# A minibinder for the ACB domain of rat enoyl-CoA delta isomerase 2

Target sequence: TQQDFENAMNQVKLLKKDPGNEVKLRLYALYKQATEGPCTMPKPGVFDFVNKAKWDAWNALGSLPKETARQNYVDLVSSLSSSSEA

Starting binder, 93 residues: QPVILIIPISAEDRERAVAALEGREYDPDDPFDVMFADERKAQLILGRKTLRLMRKLGADSVTVFLHSAYVATAEFKDKDGNVIFTERITANQ

Predicted complex (target, then binder):
């Protein structure tokens, strides 16, 4: 499913609609978990609100395995396409 | 109005906040810099407006109540912790 993950990443680049901050944060978190594994970075400072939100979302995934994160990313991207058709 | 994040910023941290905001470069090759580009620009605008007001008012600290990436309420406080000014700040400029 690495190929599926790469395809999903390319599909995200082509999104024209803003899917909302919640979805964007989930996409970021799953991407980081899939590529780097569980969050080990220090909590960012209080001055960068976007990086704080991104870190919190990634850290919340805990010890989710990389392969599961890849599949969840693929599923999330697929759900965005399905929602726009429904 | 819902609040998604509350951030207290002291006068001492103000200089670090300016440096951090100015040192962040947009990387067009990073898909997450592209994905959050509008939010990053908005956060820079909100941060710069907040810091300018903090300096103008002589405030010792400010608490930022973030409603979205684009809208915040800022409570400016003196050294005793009294709120001396409150303003809704938007990034729509």
């Amino acid at each position: 499913t690495q190929q599926d993950f790469e395809n999903a990443m390319n599909q995200v680049k082509l999104l024209k609609k803003d899917p909302g901050n919640e979805v964007k944060l989930r996409l970021y978190a799953l991407y980081k978990q899939a590529t780097e594994g569980p969050c080990t970075m220090p909590k960012p400072g209080v001055f960068d609100f976007v990086n704080k939100a991104k870190w919190d979302a990634w850290n919340a995934l805990g010890s989710l395995p990389k392969e599961t994160a890849r599949q969840n990313y693929v599923d999330l991207v697929s759900s965005l396409s399905s929602s726009s058709e429904a | 109005q819902p609040v998604i994040l509350i951030i207290p910023i002291s006068a001492e941290d103000r200089e670090r906040a300016v440096a951090a905001l100015e040192g962040r470069e947009y990387d067009p090759d990073d898909p997450f810099d592209v994905m959050f580009a509008d939010e990053r620009k908005a956060q820079l605008i909100l941060g710069r407006k907040t810091l300018r007001l903090m300096r103008k008012l002589g405030a010792d600290s400010v608490t930022v109540f973030l409603h979205s990436a684009y809208v915040a309420t800022a409570e400016f406080k003196d050294k005793d912790g009294n709120v001396i000014f409150t303003e809704r700040i938007t990034a729509n400029q």

The site combines a loop with neighbouring helices. Along one stretch of the target, hydrophobic Val46, Phe47, Phe49 and Val50 surround acidic Asp48, followed by Lys52 and Lys54. A helical patch adds Lys24, Leu27, Tyr28 and Tyr31. All structures and binding effects described here are computed predictions, not laboratory measurements.

Each trial mutates the best design so far, called the reference. Mutations carry forward only when a variant becomes the reference.

## The binder's strands and second helix

Trial 1 makes I7M/F32I/V64S, in strand 1, helix 2 and strand 2 respectively. The starting binder has no reliable placement on the target, so the old contacts are unknown. For this variant, predicted affinity stays equally poor. It cannot be placed reliably either, and the start remains the reference.

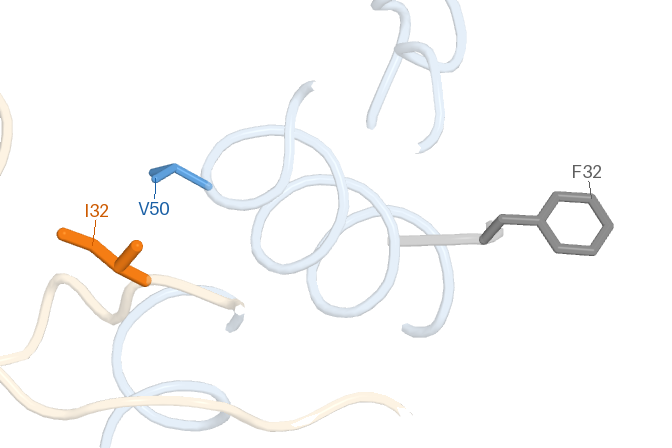
F32I near target Val50, with the old binder laid onto the new pose; close-ups show old side chains gray, new ones orange and target residues blue. Dashes in these pictures mark polar contacts in a single prediction; the description keeps to bonds found in a majority of the models.

Trial 2 turns an acid in helix 2, its contacts likewise unknown, into an amide: D38N. With this mutation, the binder is predicted to bind better, and it becomes the reference. Asn38 makes no consistent target contact, so any benefit of removing the charge is probably indirect.

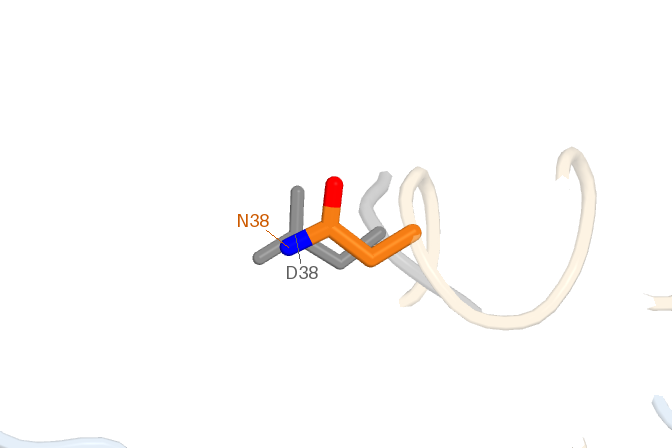
D38N, with no target residue near enough to draw.

Trial 3 makes I7M alone, where the binder's Ile7 rests against target Val46. The predicted outcome is a slight decline. The pose becomes uncertain, perhaps because flexible methionine supports the strand less well than β-branched isoleucine.

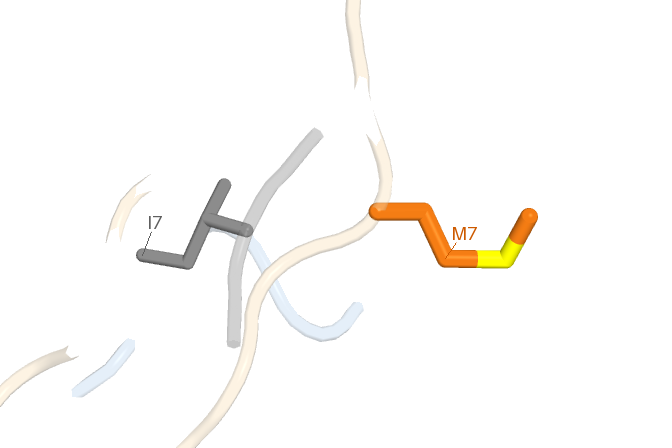
I7M, with the old binder overlaid on the new pose and no target residue within drawing range.

## Around target Phe47 and Asp48

Trial 4 makes R24Q/R40K/T50I. The binder's loop residue Arg24 and helix 2 residue Arg40 both form salt bridges with target Asp48, while its Thr50 has no regular partner. With these mutations present, the modelled hold stays about the same.

Gln24 hydrogen-bonds to Asp48, Lys40 meets target Val50 but approaches positive Lys54, and Ile50 reaches target Phe47. Elsewhere, packing around Phe47 shifts and binder Asp33 loses its salt bridge to Lys54. Gains and losses may cancel.

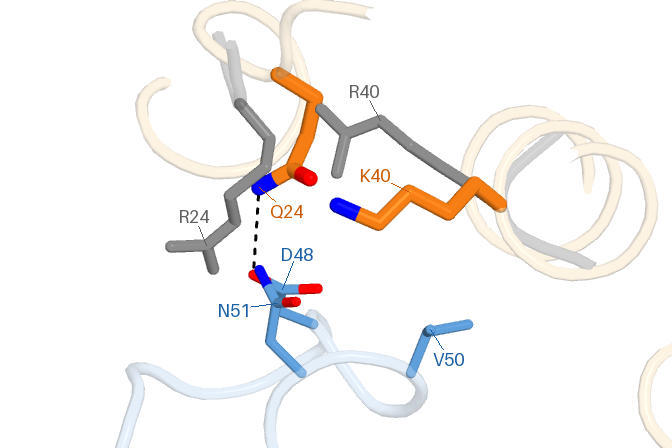
R24Q/R40K beside target Asp48, Val50 and Asn51.

Trial 5, L21V, shortens a helix 1 leucine that only grazes target Phe47 and Asp48. Under L21V, predicted binding is essentially unaffected. Val21 still brushes Phe47, suggesting that so marginal a contact leaves little to lose.

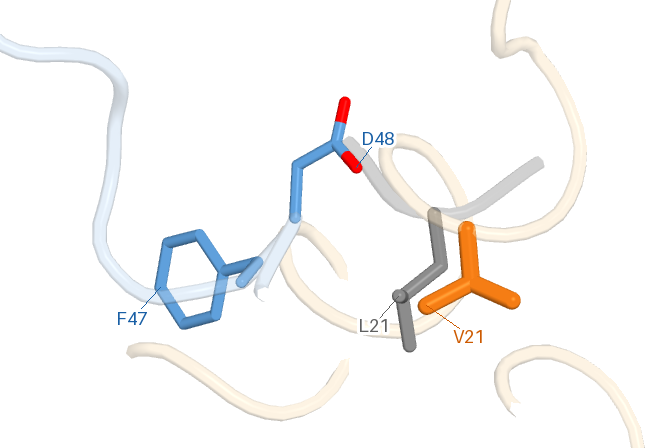
L21V beside target Phe47 and Asp48.

## Target Phe49, Val50 and their neighbours

Trial 6, Q43M, replaces a helix 2 glutamine lying against target Phe49 and Val50. The variant is predicted to bind less strongly than the reference. It has no dependable pose. Methionine is similar in size but lacks the amide, which hints that polar bonding matters here.

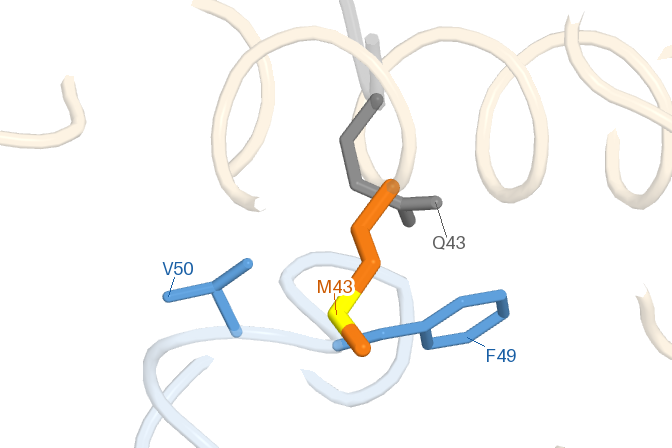
Q43M with target Phe49 and Val50.

Trial 7 makes Q43I at the same contact with Phe49 and Val50. For this variant, computed affinity declines. The placement is again uncertain, and two hydrophobic replacements faring alike strengthen the case for the amide.

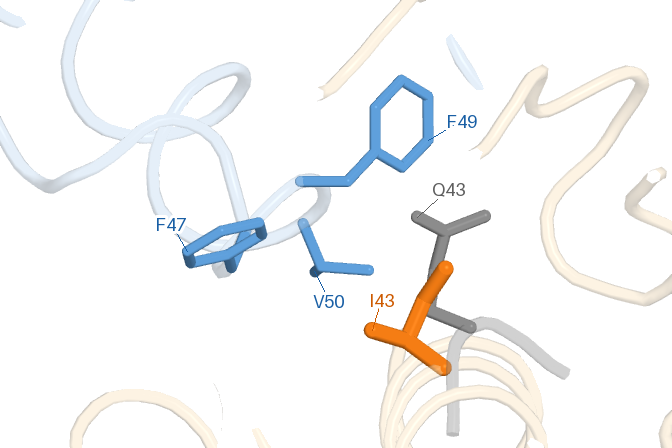
Q43I with target Phe47, Phe49 and Val50.

Trial 8 makes L5E/R24Q. In strand 1, binder Leu5 touches target Phe49 and Lys52, while Arg24 pairs with target Asp48. If both are replaced, the binder is expected to bind worse. No trustworthy pose emerges to show which mutation is responsible.

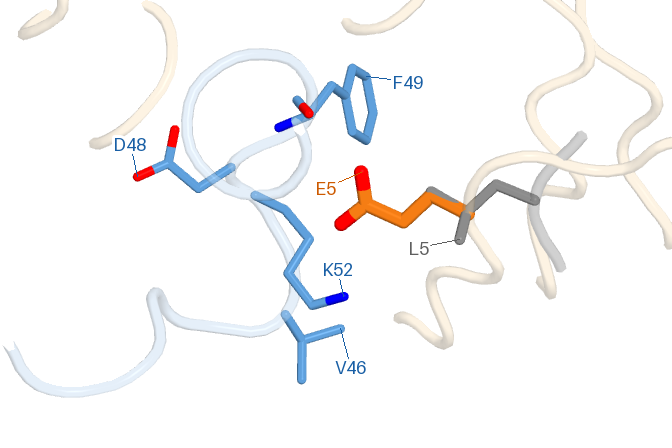
L5E among target Val46, Asp48, Phe49 and Lys52.

Trial 9 makes I7M/A17I/Q43M. Binder Ile7 touches target Val46, Ala17 in helix 1 touches Phe47, and Gln43 touches Phe49 and Val50. The predicted outcome is a decline. The pose is unresolved, as with I7M and Q43M separately, so the effect of A17I remains unknown.

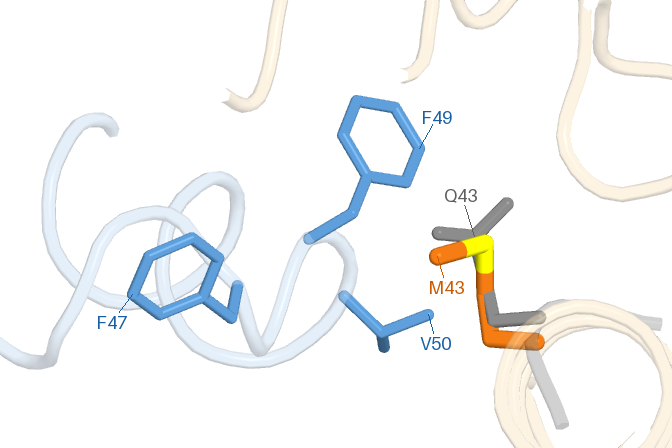
Q43M near target Phe47, Phe49 and Val50.

## The target loop and Lys52

Trial 10 makes L5E/R14L. Binder Leu5 lies against target Phe49 and Lys52, whereas Arg14 in helix 1 has no lasting target contact. Provided both mutations are present, the modelled hold tightens greatly, and this variant becomes the reference.

Glu5 stays against Lys52, a plausible neighbour for an acid. Binder Ile7 and Leu21 gain packing with target Phe47, and Ile9 with Val46, although binder Ala17, Asp33 and Phe36 lose contacts. A better seat on the hydrophobic loop may explain the gain.

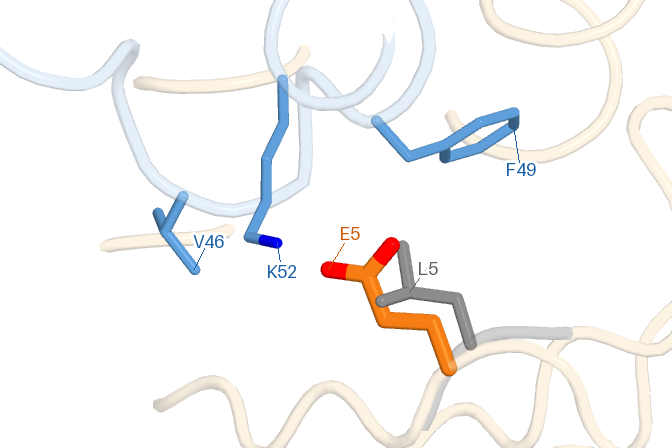
L5E with target Val46, Phe49 and Lys52.

Trial 11 makes R24Q alone, replacing the arginine that bridges to target Asp48. Under R24Q, predicted binding is slightly better, and the mutation is kept. Gln24 hydrogen-bonds to Asp48, which binder Leu21 now touches too.

This new reference differs from the trial 8 variant only by R14L. Leu14 therefore appears to matter in this background, although direct contacts do not explain why.

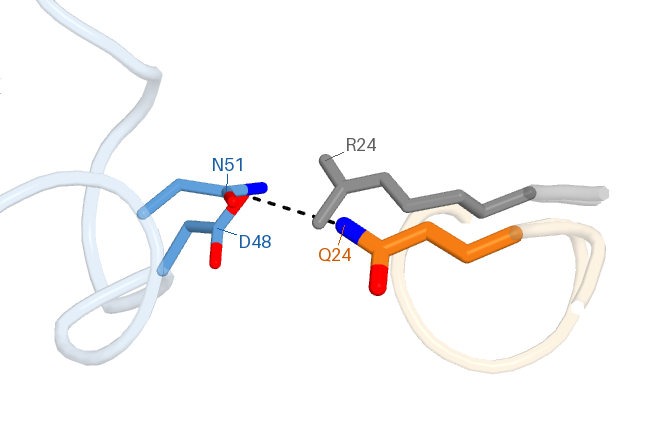
R24Q beside target Asp48 and Asn51.

## Binder helix 2 along the target helices

Trial 12 makes M35Y/E39Q/L46M, all in helix 2. Binder Met35 touches target Lys24, Glu39 forms a salt bridge with that lysine while sitting near acidic Asp18, and Leu46 meets target Phe49. The variant is predicted to bind far less strongly than the reference.

Tyr35 reaches target Val12, Gln39 hydrogen-bonds to Asn21, and Met46 touches both Phe47 and Phe49. Meanwhile, binder Ile9 and Leu21 lose their packing on Val46 and Phe47. The new contacts may come at the cost of shifting the binder away from the loop.

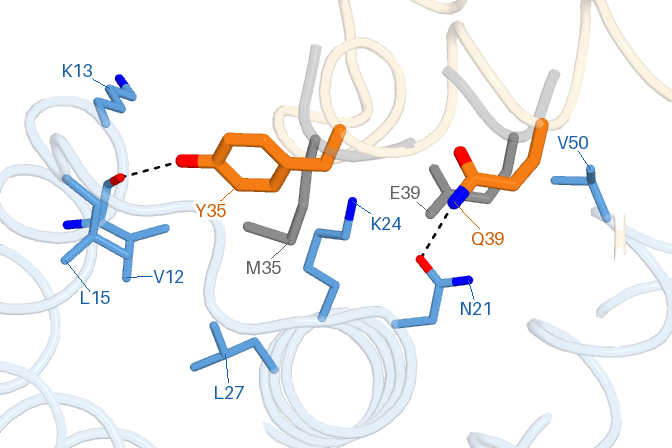
M35Y/E39Q with target residues including Val12, Asn21 and Lys24.

Trial 13 makes R40K/H67Y/V83I. Binder Arg40 now only skims target Val50, and neither His67 in strand 2 nor Val83 in a loop has a stable target contact. For this variant, predicted affinity improves slightly, and all three mutations carry forward.

Lys40 forms a salt bridge with target Asp48 and rests on Val50, while Tyr67 and Ile83 stay out of regular contact. Lysine is the likeliest contributor, but no trial isolates it.

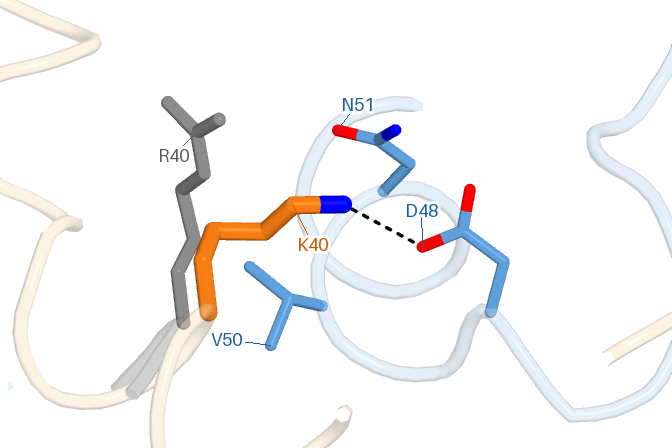
R40K beside target Asp48, Val50 and Asn51.

Trial 14, F32Y, adds a hydroxyl to a binder ring nestled against target Leu27, Tyr28 and Tyr31. If it is made, the binder is expected to bind about equally well, so the reference stands. Tyr32 keeps the packing and hydrogen-bonds to target Tyr73, which may only repay the cost of taking the hydroxyl out of water.

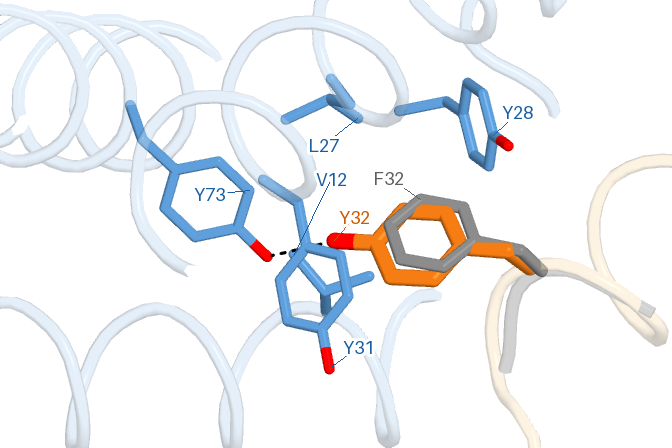
F32Y among target Val12, Leu27, Tyr28, Tyr31 and Tyr73.

Trial 15 makes E5R/F32Y/K40Y. In the reference, Glu5 and Lys40 form salt bridges with target Lys52 and Asp48 respectively, and Phe32 occupies the same aromatic patch. The computed outcome is a decline.

Both tyrosines make hydrogen bonds, as does Arg5, but the two original salt bridges are gone and Arg5 sits near like-charged Lys52. Since F32Y alone changes little, positions 5 and 40 are the likelier causes.

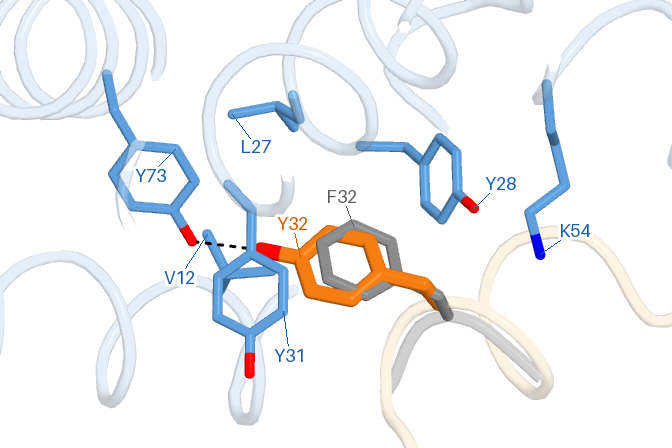
F32Y with target residues including Tyr28, Tyr31, Lys54 and Tyr73.

## Between target Asp18 and Lys24

Trial 16 makes E39Q alone. Binder Glu39 pairs with target Lys24, touches Val50 and lies near Asp18. With glutamine present, the predicted hold is about unchanged, and the mutation is not kept.

Gln39 hydrogen-bonds to target Asn21 and Lys24, while binder Lys40 trades its Asp48 salt bridge for a hydrogen bond to Asn51. Relief from repulsion may offset lost attraction. The result also suggests that the drop in trial 12 involves M35Y, L46M or the combination.

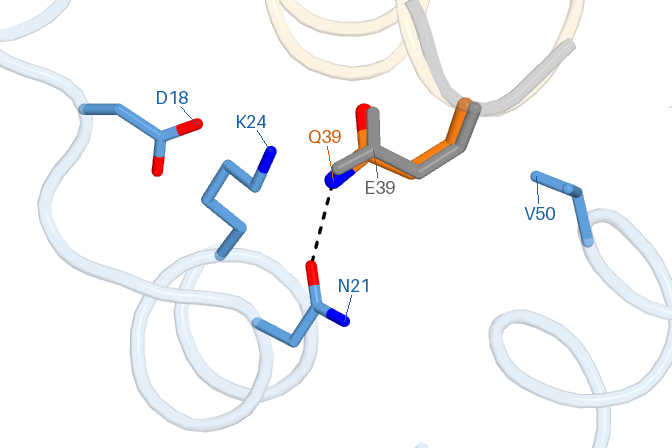
E39Q among target Asp18, Asn21, Lys24 and Val50.

Trial 17, E39T, puts a short polar residue in place of the same Lys24-bound glutamate. Under E39T, modelled binding is largely unaffected, and the reference stays. Thr39 makes only glancing contact with target Asn21 and Val50, again suggesting that glutamate's attraction and repulsion roughly balance.

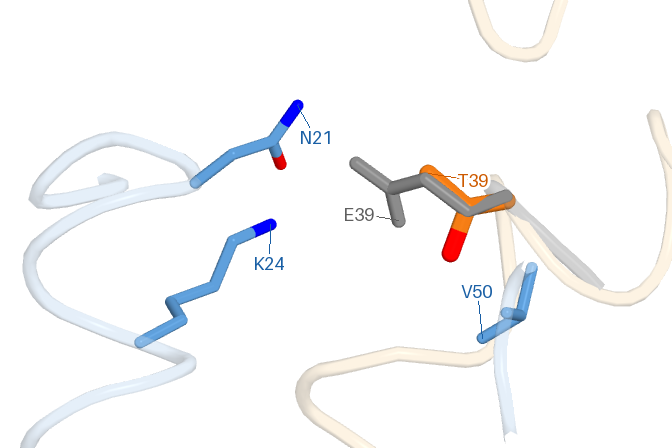
E39T near target Asn21, Lys24 and Val50.

## The whole interface

The best design comes from trial 13. It carries L5E/R14L/R24Q/D38N/R40K/H67Y/V83I and is predicted to bind far better than the start, with a confidently modelled interface.

Final sequence: QPVIEIIPISAEDLERAVAALEGQEYDPDDPFDVMFANEKKAQLILGRKTLRLMRKLGADSVTVFLYSAYVATAEFKDKDGNIIFTERITANQ

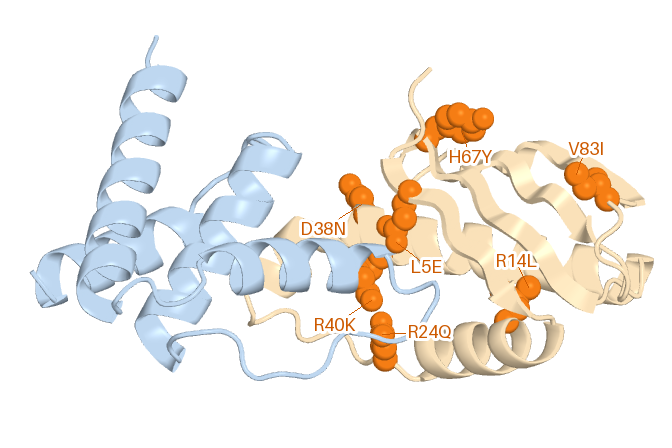
The final complex, with the target pale blue, the binder pale orange and side chains that differ from the start as orange spheres.

The predictions favor aliphatic side chains around target Val46, Phe47 and Phe49, supplied by binder Ile7, Ile9, Ala17, Leu21, Leu46, Val64 and Leu66. Along the target helices, binder Phe32 sets an aromatic ring against Leu27, Tyr28 and Tyr31, while hydrophobic Met35 and Phe36 lie against Lys24.

Among the binder's polar residues, they favor Gln43, which hydrogen-bonds to target Asp48 and the backbone of Phe49 and Val50. Gln24 and Lys40 also partner Asp48, and Glu5 pairs with target Lys52. Position 39 tolerates glutamate, glutamine or threonine, and Leu14 and Asn38 are favored despite lacking steady contacts.

The predictions argue against methionine at binder position 7, hydrophobic replacements for Gln43, and combinations that give up the salt bridges at positions 5 and 40 or the packing on the target loop, even in exchange for new hydrogen bonds.